User: The target is a helix-turn-helix transcriptional regulator from Heliorestis, possibly just one domain of it: MVNIASRVRDIRINKGIKQADIAEKMGLRHATYNRLETGARRLRAEHIPLIAEALGVTMAQLFGENTVESEETNKS
The starting binder is a nanobody, numbered sequentially along its chain: QVQLVEYGGGSVQAGGYLRLSCVASGSISGIVIMGWYRQAPGKERELVASINIFDDTDYADSVKGRFTISRDNAKNTVYLQMNSLKPEDTAVYYCAARGFSSPGYDYWGQGTQVTVSS

A model of the two together, with the target as the first chain:
């Protein structure tokens, strides 16, 4: 299972993007966006494509192909 | 394209209440904020209330505690509950929507008249 909030934070930091810039693109207050990154506020599936676009990554990059928890389908 | 249609405008006595609704249709997946603006004759258009895709709300100081914005994603509808109405709330109320990465509101309804008589 992928912790999307941690992935979002790591990608944003690696790209040097400020939380405020992503919050503005998504129509959020900065504090609301921060709570999404820390996990204090739950991300909804409908928001994930917009977050990926704001970070400048694809959905595949956001979910991470090299994470051991990317998908449970590896069990079969 | 996004189309916004307002419902629920009308006339009411001071101290009364009204509920406005705004139904969005078209290419709505990119909308990140919906809100209500109002414009009284001879006045500039002003933000009344907004709600984003995470249900965070914002209100003009003049309506705080009296107006409540909410949304129903299943119906693609945003509501404005207006309580304790005053004559100064008389205006044309516009639904507006802001798209992803847009610097401002891209889509506007035609407006609905709200009249509050003393």
How does it sit?

Expert: All structures and binding outcomes here are computed, with no experiment behind them. The binder's CDR2 places F54 among target M26, L28, L36, L43 and H47, while its D55 and D56 form salt bridges with target R44 and R41. In CDR3, F100 lies against target K25, L50, E53 and A54. CDR1 rests on target M26 and G27 through V32 and I33.

User: Call the best design so far the parent. Is the binder mutation D55T bad news for predicted binding?

Expert: Yes, predicted binding suffers. D55 pairs with R44 in a target loop, whereas the variant has no reliable placement. Threonine removes the charge and adds a branch near the backbone, and either could matter.

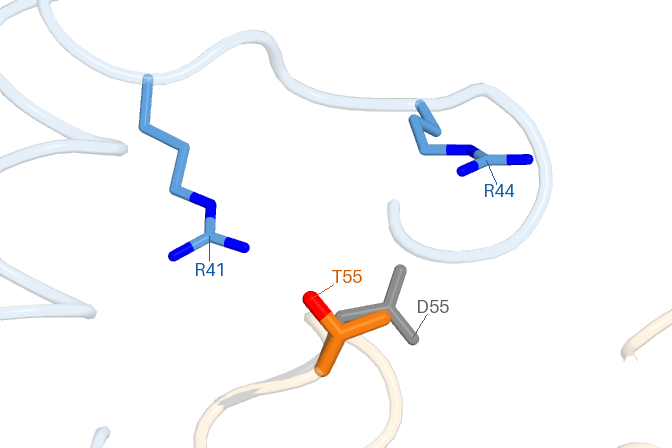
D55T near target R41 and R44, with the old side chain gray, the new one orange and target residues blue. Here and below, any dashes link polar atoms that lie close in one sampled model; only those that persist from model to model count as bonds in the text.

User: Does R98H weaken or strengthen the modelled association?

Expert: It weakens it in the model. From CDR3, R98 hydrogen-bonds to the backbone of target E24. Histidine is probably too short to do the same, and no dependable pose emerges.

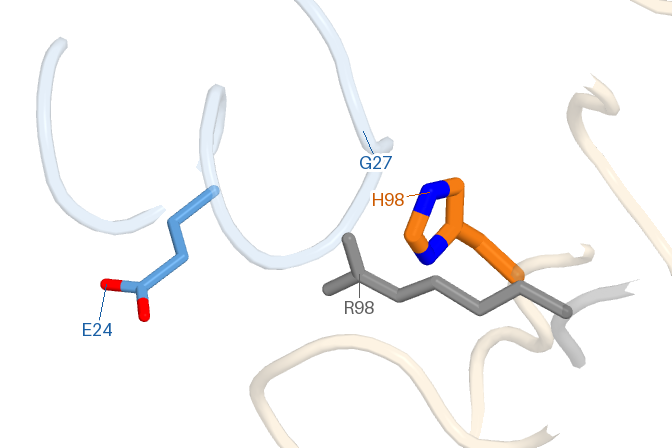
R98H with target E24 and G27.

User: Can you tell me whether I33V, I53L, D56S and F100Y together damage the predicted interface?

Expert: Yes, predicted binding suffers, and the pose becomes uncertain. The mutations alter contacts with target G27 and H47, remove the charge facing target R41 and add a hydroxyl to the binder's F100 ring. None can be blamed individually.

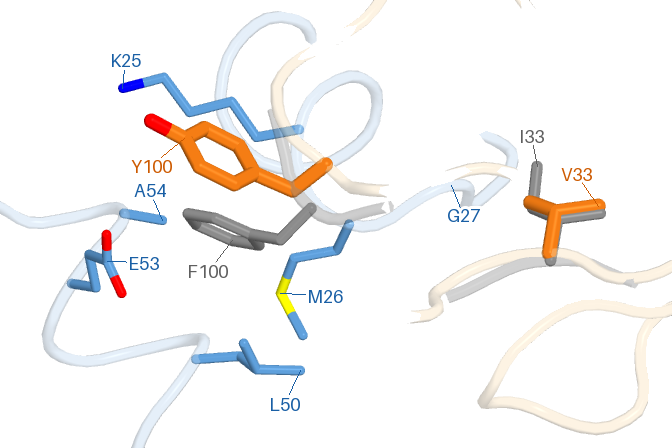
F100Y and I33V laid onto the parent's pose, with target K25, M26, G27, L50, E53 and A54.

User: Would swapping the parent for D55N improve our hit?

Expert: No, it's predicted to be a lateral change, so the parent stays. The salt bridge to target R44 disappears, binder F100 gains target M26, and binder N52 loses target L28. Asparagine keeps aspartate's outline, which suggests D55T's problem is shape more than charge.

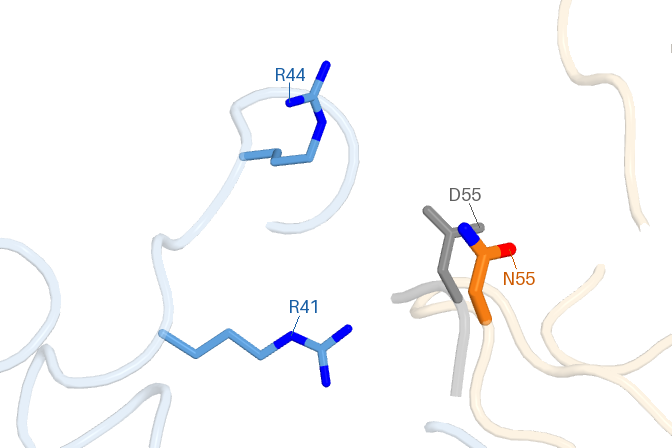
D55N with target R41 and R44.

User: What do D56G, T57V, R98Q and F100S jointly do to predicted affinity?

Expert: They reduce predicted affinity, leaving no trustworthy pose. The binder gives up the side chains that reach target T32, R41 and E24, plus the ring beside target L50. T57 bonds to target R29 through its backbone, which valine retains, but the effects can't be separated.

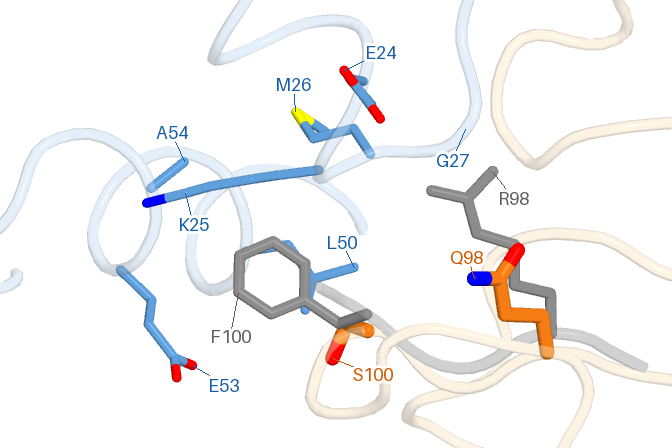
F100S and R98Q laid onto the parent's pose, with target E24 through G27, L50, E53 and A54.

User: Indicate whether F100W raises, lowers or preserves predicted binding.

Expert: It lowers predicted binding. Phenylalanine fits between target K25, L50, E53 and A54, all on helices, while the tryptophan variant can't be placed with confidence. The larger double ring may not fit there.

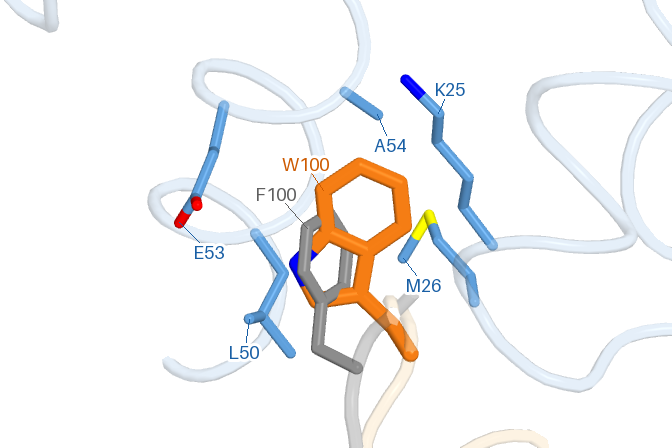
F100W laid onto the parent's pose, with target K25, M26, L50, E53 and A54.

User: Is combining V32I, N52K and I53L bad news?

Expert: Yes, predicted binding drops, with no settled pose. The parent's V32 and I53 touch target M26 and H47, and its N52 bonds to the backbone of target G27. A long, charged lysine may suit that spot poorly, though it isn't tested alone.

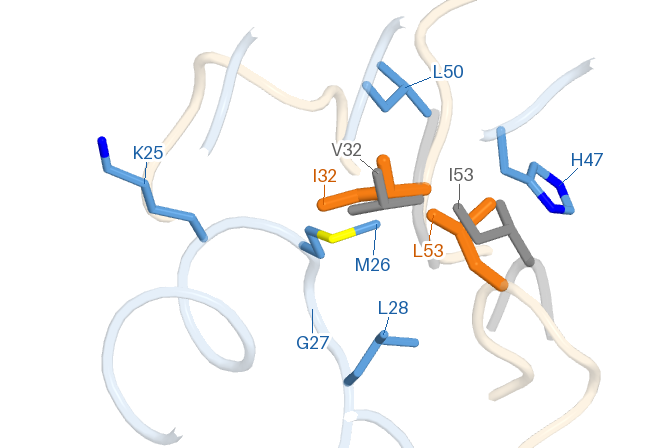
I53L and V32I with target K25 through L28, H47 and L50.

User: Does F54L weaken or strengthen the association?

Expert: It's predicted to strengthen it, and this variant becomes the parent. Leucine keeps target L28, L36 and H47 and the backbone bond to R41, and now leans on R41 too, while giving up M26 and L43. Binder I53 stops nestling against target H47, and binder D56 loses its hydrogen bond to target T32. The contacts don't obviously explain the gain; perhaps leucine simply fits more comfortably.

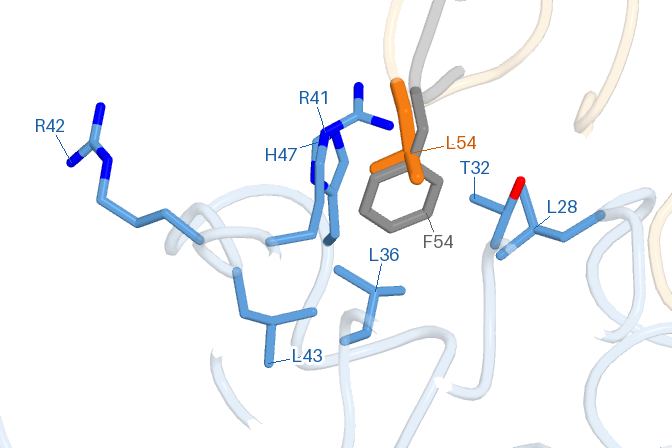
F54L with target L28, T32, L36, R41, R42, L43 and H47.

User: Can you tell me whether D58S damages the interface?

Expert: No, predicted binding holds, and the parent stays. Neither aspartate nor serine makes a lasting target contact from this CDR2 position in these models, so little is at stake.

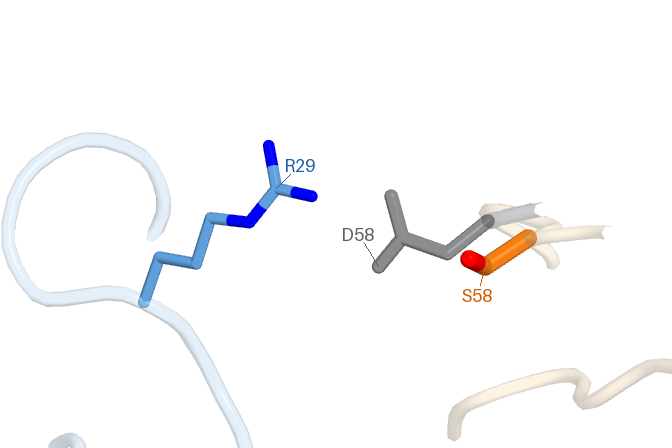
D58S with target R29.

User: Would a variant with I53V, L54S and S101W improve our hit?

Expert: No, the prediction is a sideways move, and it isn't kept. S54 gives up leucine's hydrophobic contacts but hydrogen-bonds to target H47, while V53 settles against target H47 and L50. W101 trades a backbone bond with target K25 for contact with target E53. With new contacts from binder V32, N52 and D56, gains may offset losses.

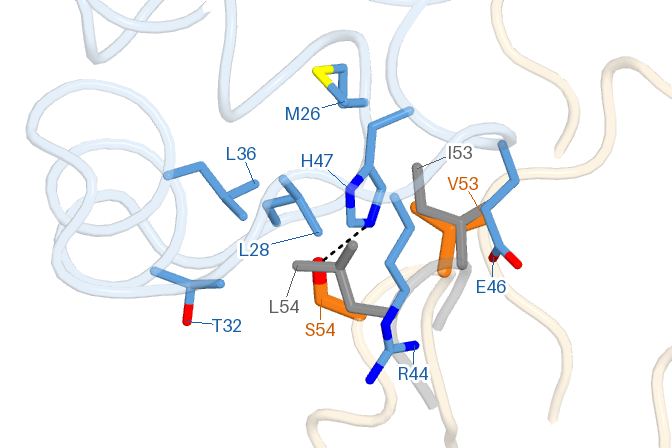
L54S and I53V with target M26, L28, T32, L36, R44, E46 and H47.

User: What do G30R, S101G and P103R do to affinity?

Expert: They raise predicted affinity, and all are carried forward. Two previously idle binder positions form salt bridges, R30 in CDR1 with target E53 and R103 in CDR3 with target E24. G101 keeps the backbone bond to target K25, which needs no side chain, and binder I53 and F100 gain target H47 and M26, respectively. Charge pairing plausibly helps, but the credit belongs to the set.

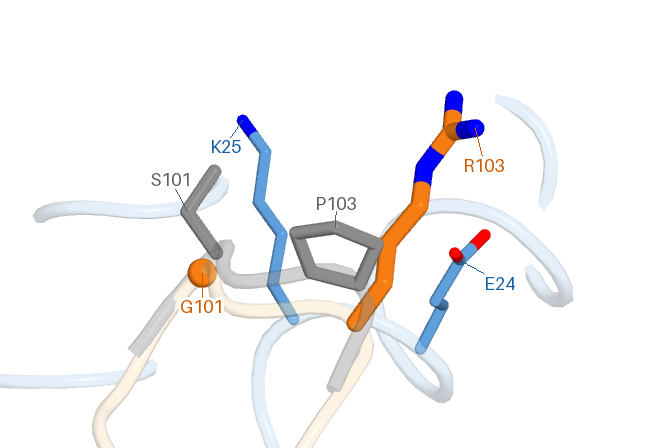
S101G and P103R with target E24 and K25.

User: Indicate whether R98M, F100N and S102T together raise, lower or preserve binding.

Expert: They lower predicted binding sharply, and the pose shifts. M98 touches target G27 but can't replace arginine's bond to target E24. N100 hydrogen-bonds to target E53 and the L50 backbone, yet loses the ring's contact with K25, M26 and A54. Binder residue 102 only grazes the target either way. The new polar bonds seem a poor exchange for the lost contacts.

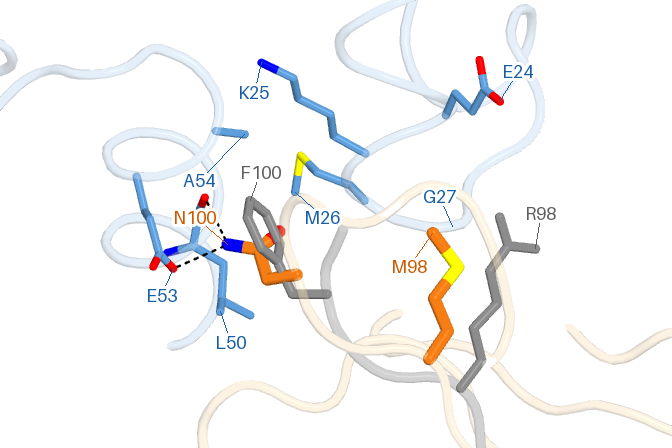
F100N and R98M with target E24 through G27, L50, E53 and A54.

User: Is the variant with I33L, I53R and G99H bad news?

Expert: Yes, predicted binding suffers badly. Binder L33 only brushes target G27, binder V32 loses it, and H99 makes no lasting contact. R53 reaches target L50 and bonds to H47 through its backbone, but gives up isoleucine's snug fit against H47. A charge in this largely hydrophobic area may be costly, as may the looser CDR1.

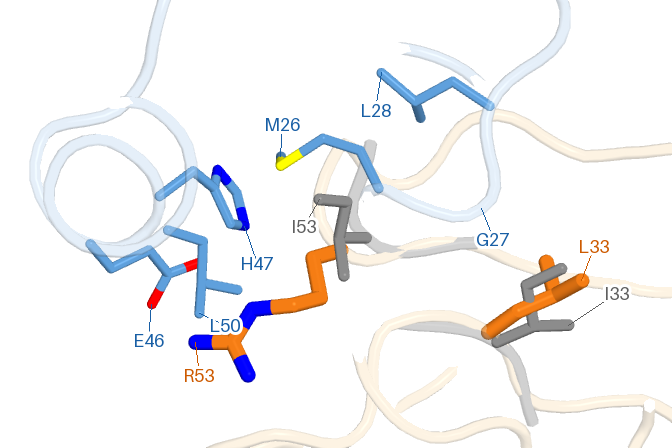
I53R and I33L with target M26, G27, L28, E46, H47 and L50.

User: Does F100D weaken or strengthen the association?

Expert: It greatly weakens the predicted association, and no credible pose remains. Aspartate removes the ring lying against target K25, M26, L50, E53 and A54. It would also put a negative charge near target E53, probably compounding the loss.

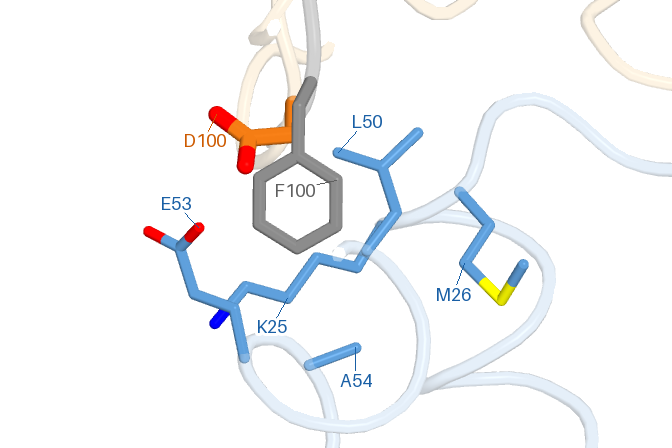
F100D with target K25, M26, L50, E53 and A54.

User: Can you tell me whether I53L alone damages the interface?

Expert: No, it's predicted to benefit binding, giving a new parent. Isoleucine contacts target H47; leucine keeps that and adds target M26 and L28. Branching farther from the backbone seems to fill this hydrophobic patch better. Its earlier appearances in losing variants involve other mutations and a different parent.

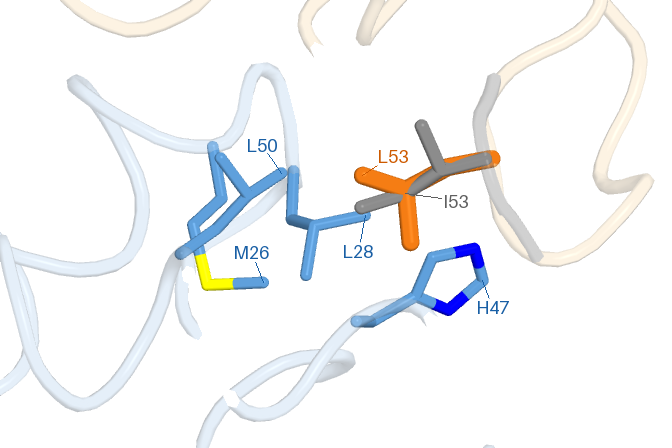
I53L with target M26, L28, H47 and L50.

User: Would adopting I28V, I33V, M34V and G99L improve our hit?

Expert: Yes, it's a predicted improvement, and this becomes the parent. Binder V33 rests on target G27 as isoleucine does, and L99 just skims target K25. The binder's CDR1 positions 28 and 34 stay off the target. Contacts don't explain this result, though the loops might be better supported.

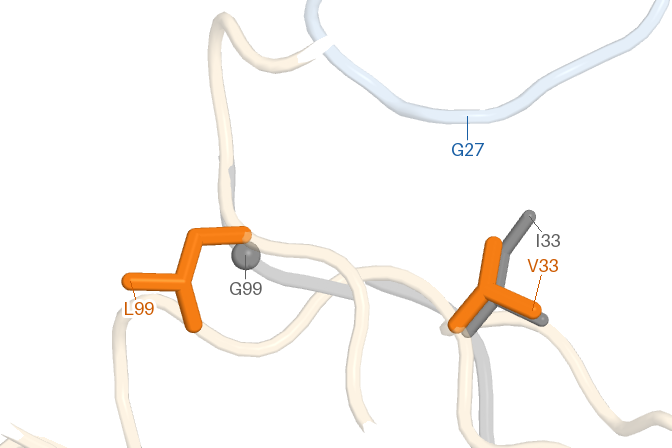
I33V and G99L with target G27.

User: What do N52I, D58F, F100N and R103Y do to affinity?

Expert: They reduce predicted affinity severely, and the binder finds no convincing pose. In this parent, N52 touches target L28, while D58 and R103 pair with target R29 and E24. Both charges go, along with the binder's F100 ring. Losing the ring is a likely contributor, given the single mutations there.

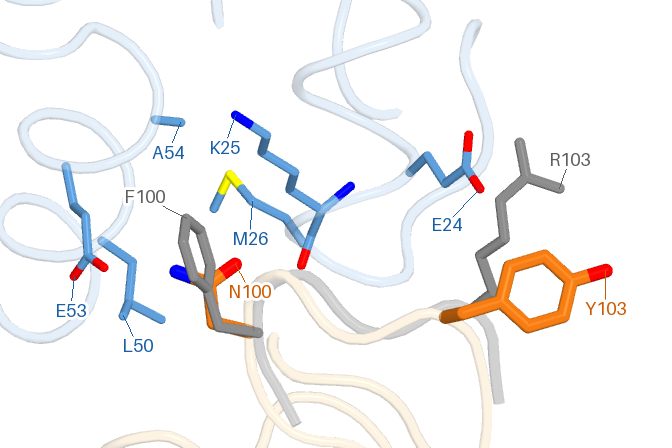
F100N and R103Y laid onto the parent's pose, with target E24, K25, M26, L50, E53 and A54.

User: Indicate whether R30L, D58E and F100H together raise, lower or preserve binding.

Expert: They lower predicted binding. L30 forfeits the salt bridge to target E53 and scarcely reaches target L50, while E58 still pairs with target R29. H100 retains phenylalanine's neighbors and adds a bond to the target L50 backbone, but binder L53 loses target L28, and binder L54 its backbone bond to target R44. The missing salt bridge or the more polar ring could be responsible.

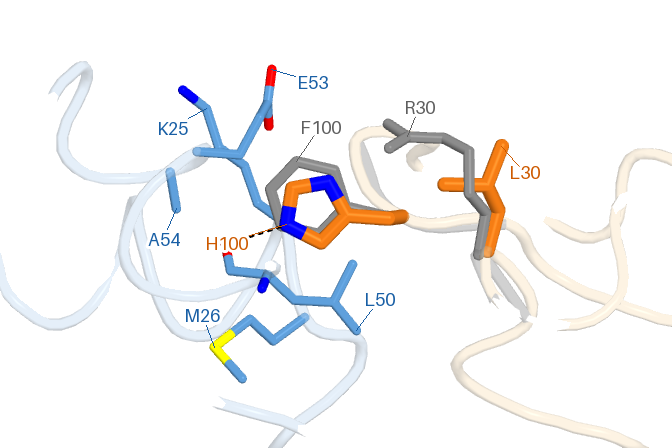
F100H and R30L with target K25, M26, L50, E53 and A54.

User: Is R103N bad news?

Expert: No, it's neutral news for predicted binding, and the parent stays. Arginine lies along target E24 and forms a salt bridge, whereas asparagine hardly reaches it. That pairing therefore seems dispensable in this parent.

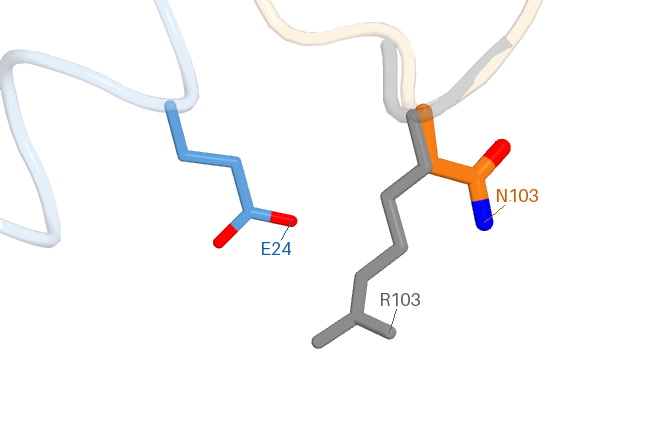
R103N with target E24.

User: Which design is best overall, and what does this target want?

Expert: The best carries I28V, G30R, I33V, M34V, I53L, F54L, G99L, S101G and P103R. It has a confidently modelled interface and is predicted to bind far better than the start: QVQLVEYGGGSVQAGGYLRLSCVASGSVSRIVVVGWYRQAPGKERELVASINLLDDTDYADSVKGRFTISRDNAKNTVYLQMNSLKPEDTAVYYCAARLFGSRGYDYWGQGTQVTVSS

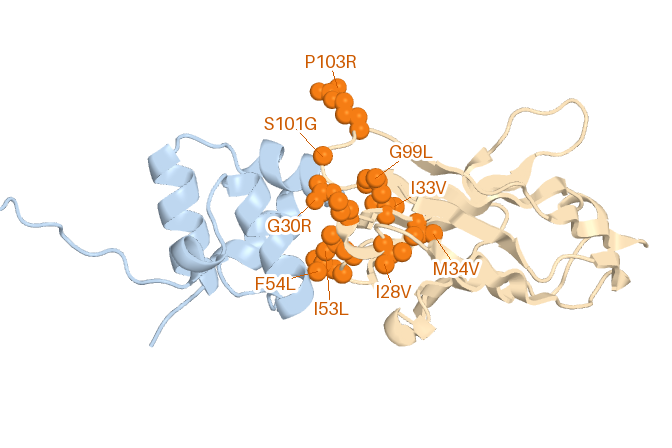
The final complex, with the target pale blue, the binder pale orange and side chains that differ from the start as orange spheres.

The predictions favor a hydrophobic center with well-fitted side chains. Leucines at binder positions 53 and 54 cover target M26, L28, L36 and H47, each an improvement on its own, although serine at 54 is tolerated alongside other mutations. Binder position 100 wants phenylalanine against target K25, M26, L50, E53 and A54; every variant replacing it fares worse. Binder R98 is worth keeping for its bond to the target E24 backbone, and valines at binder 32 and 33 sit well on target M26 and G27.

Around that center, the favored design matches charges: binder R30 and R103 face target E53 and E24, and binder D55, D56 and D58 face target R44, R41 and R29. Not every pair is essential, since asparagine at binder 55 or 103 preserves predicted binding. The predictions argue against threonine at binder 55, histidine at 98, a bulkier or acidic residue at 100 and, less certainly, positive charge at 52 or 53.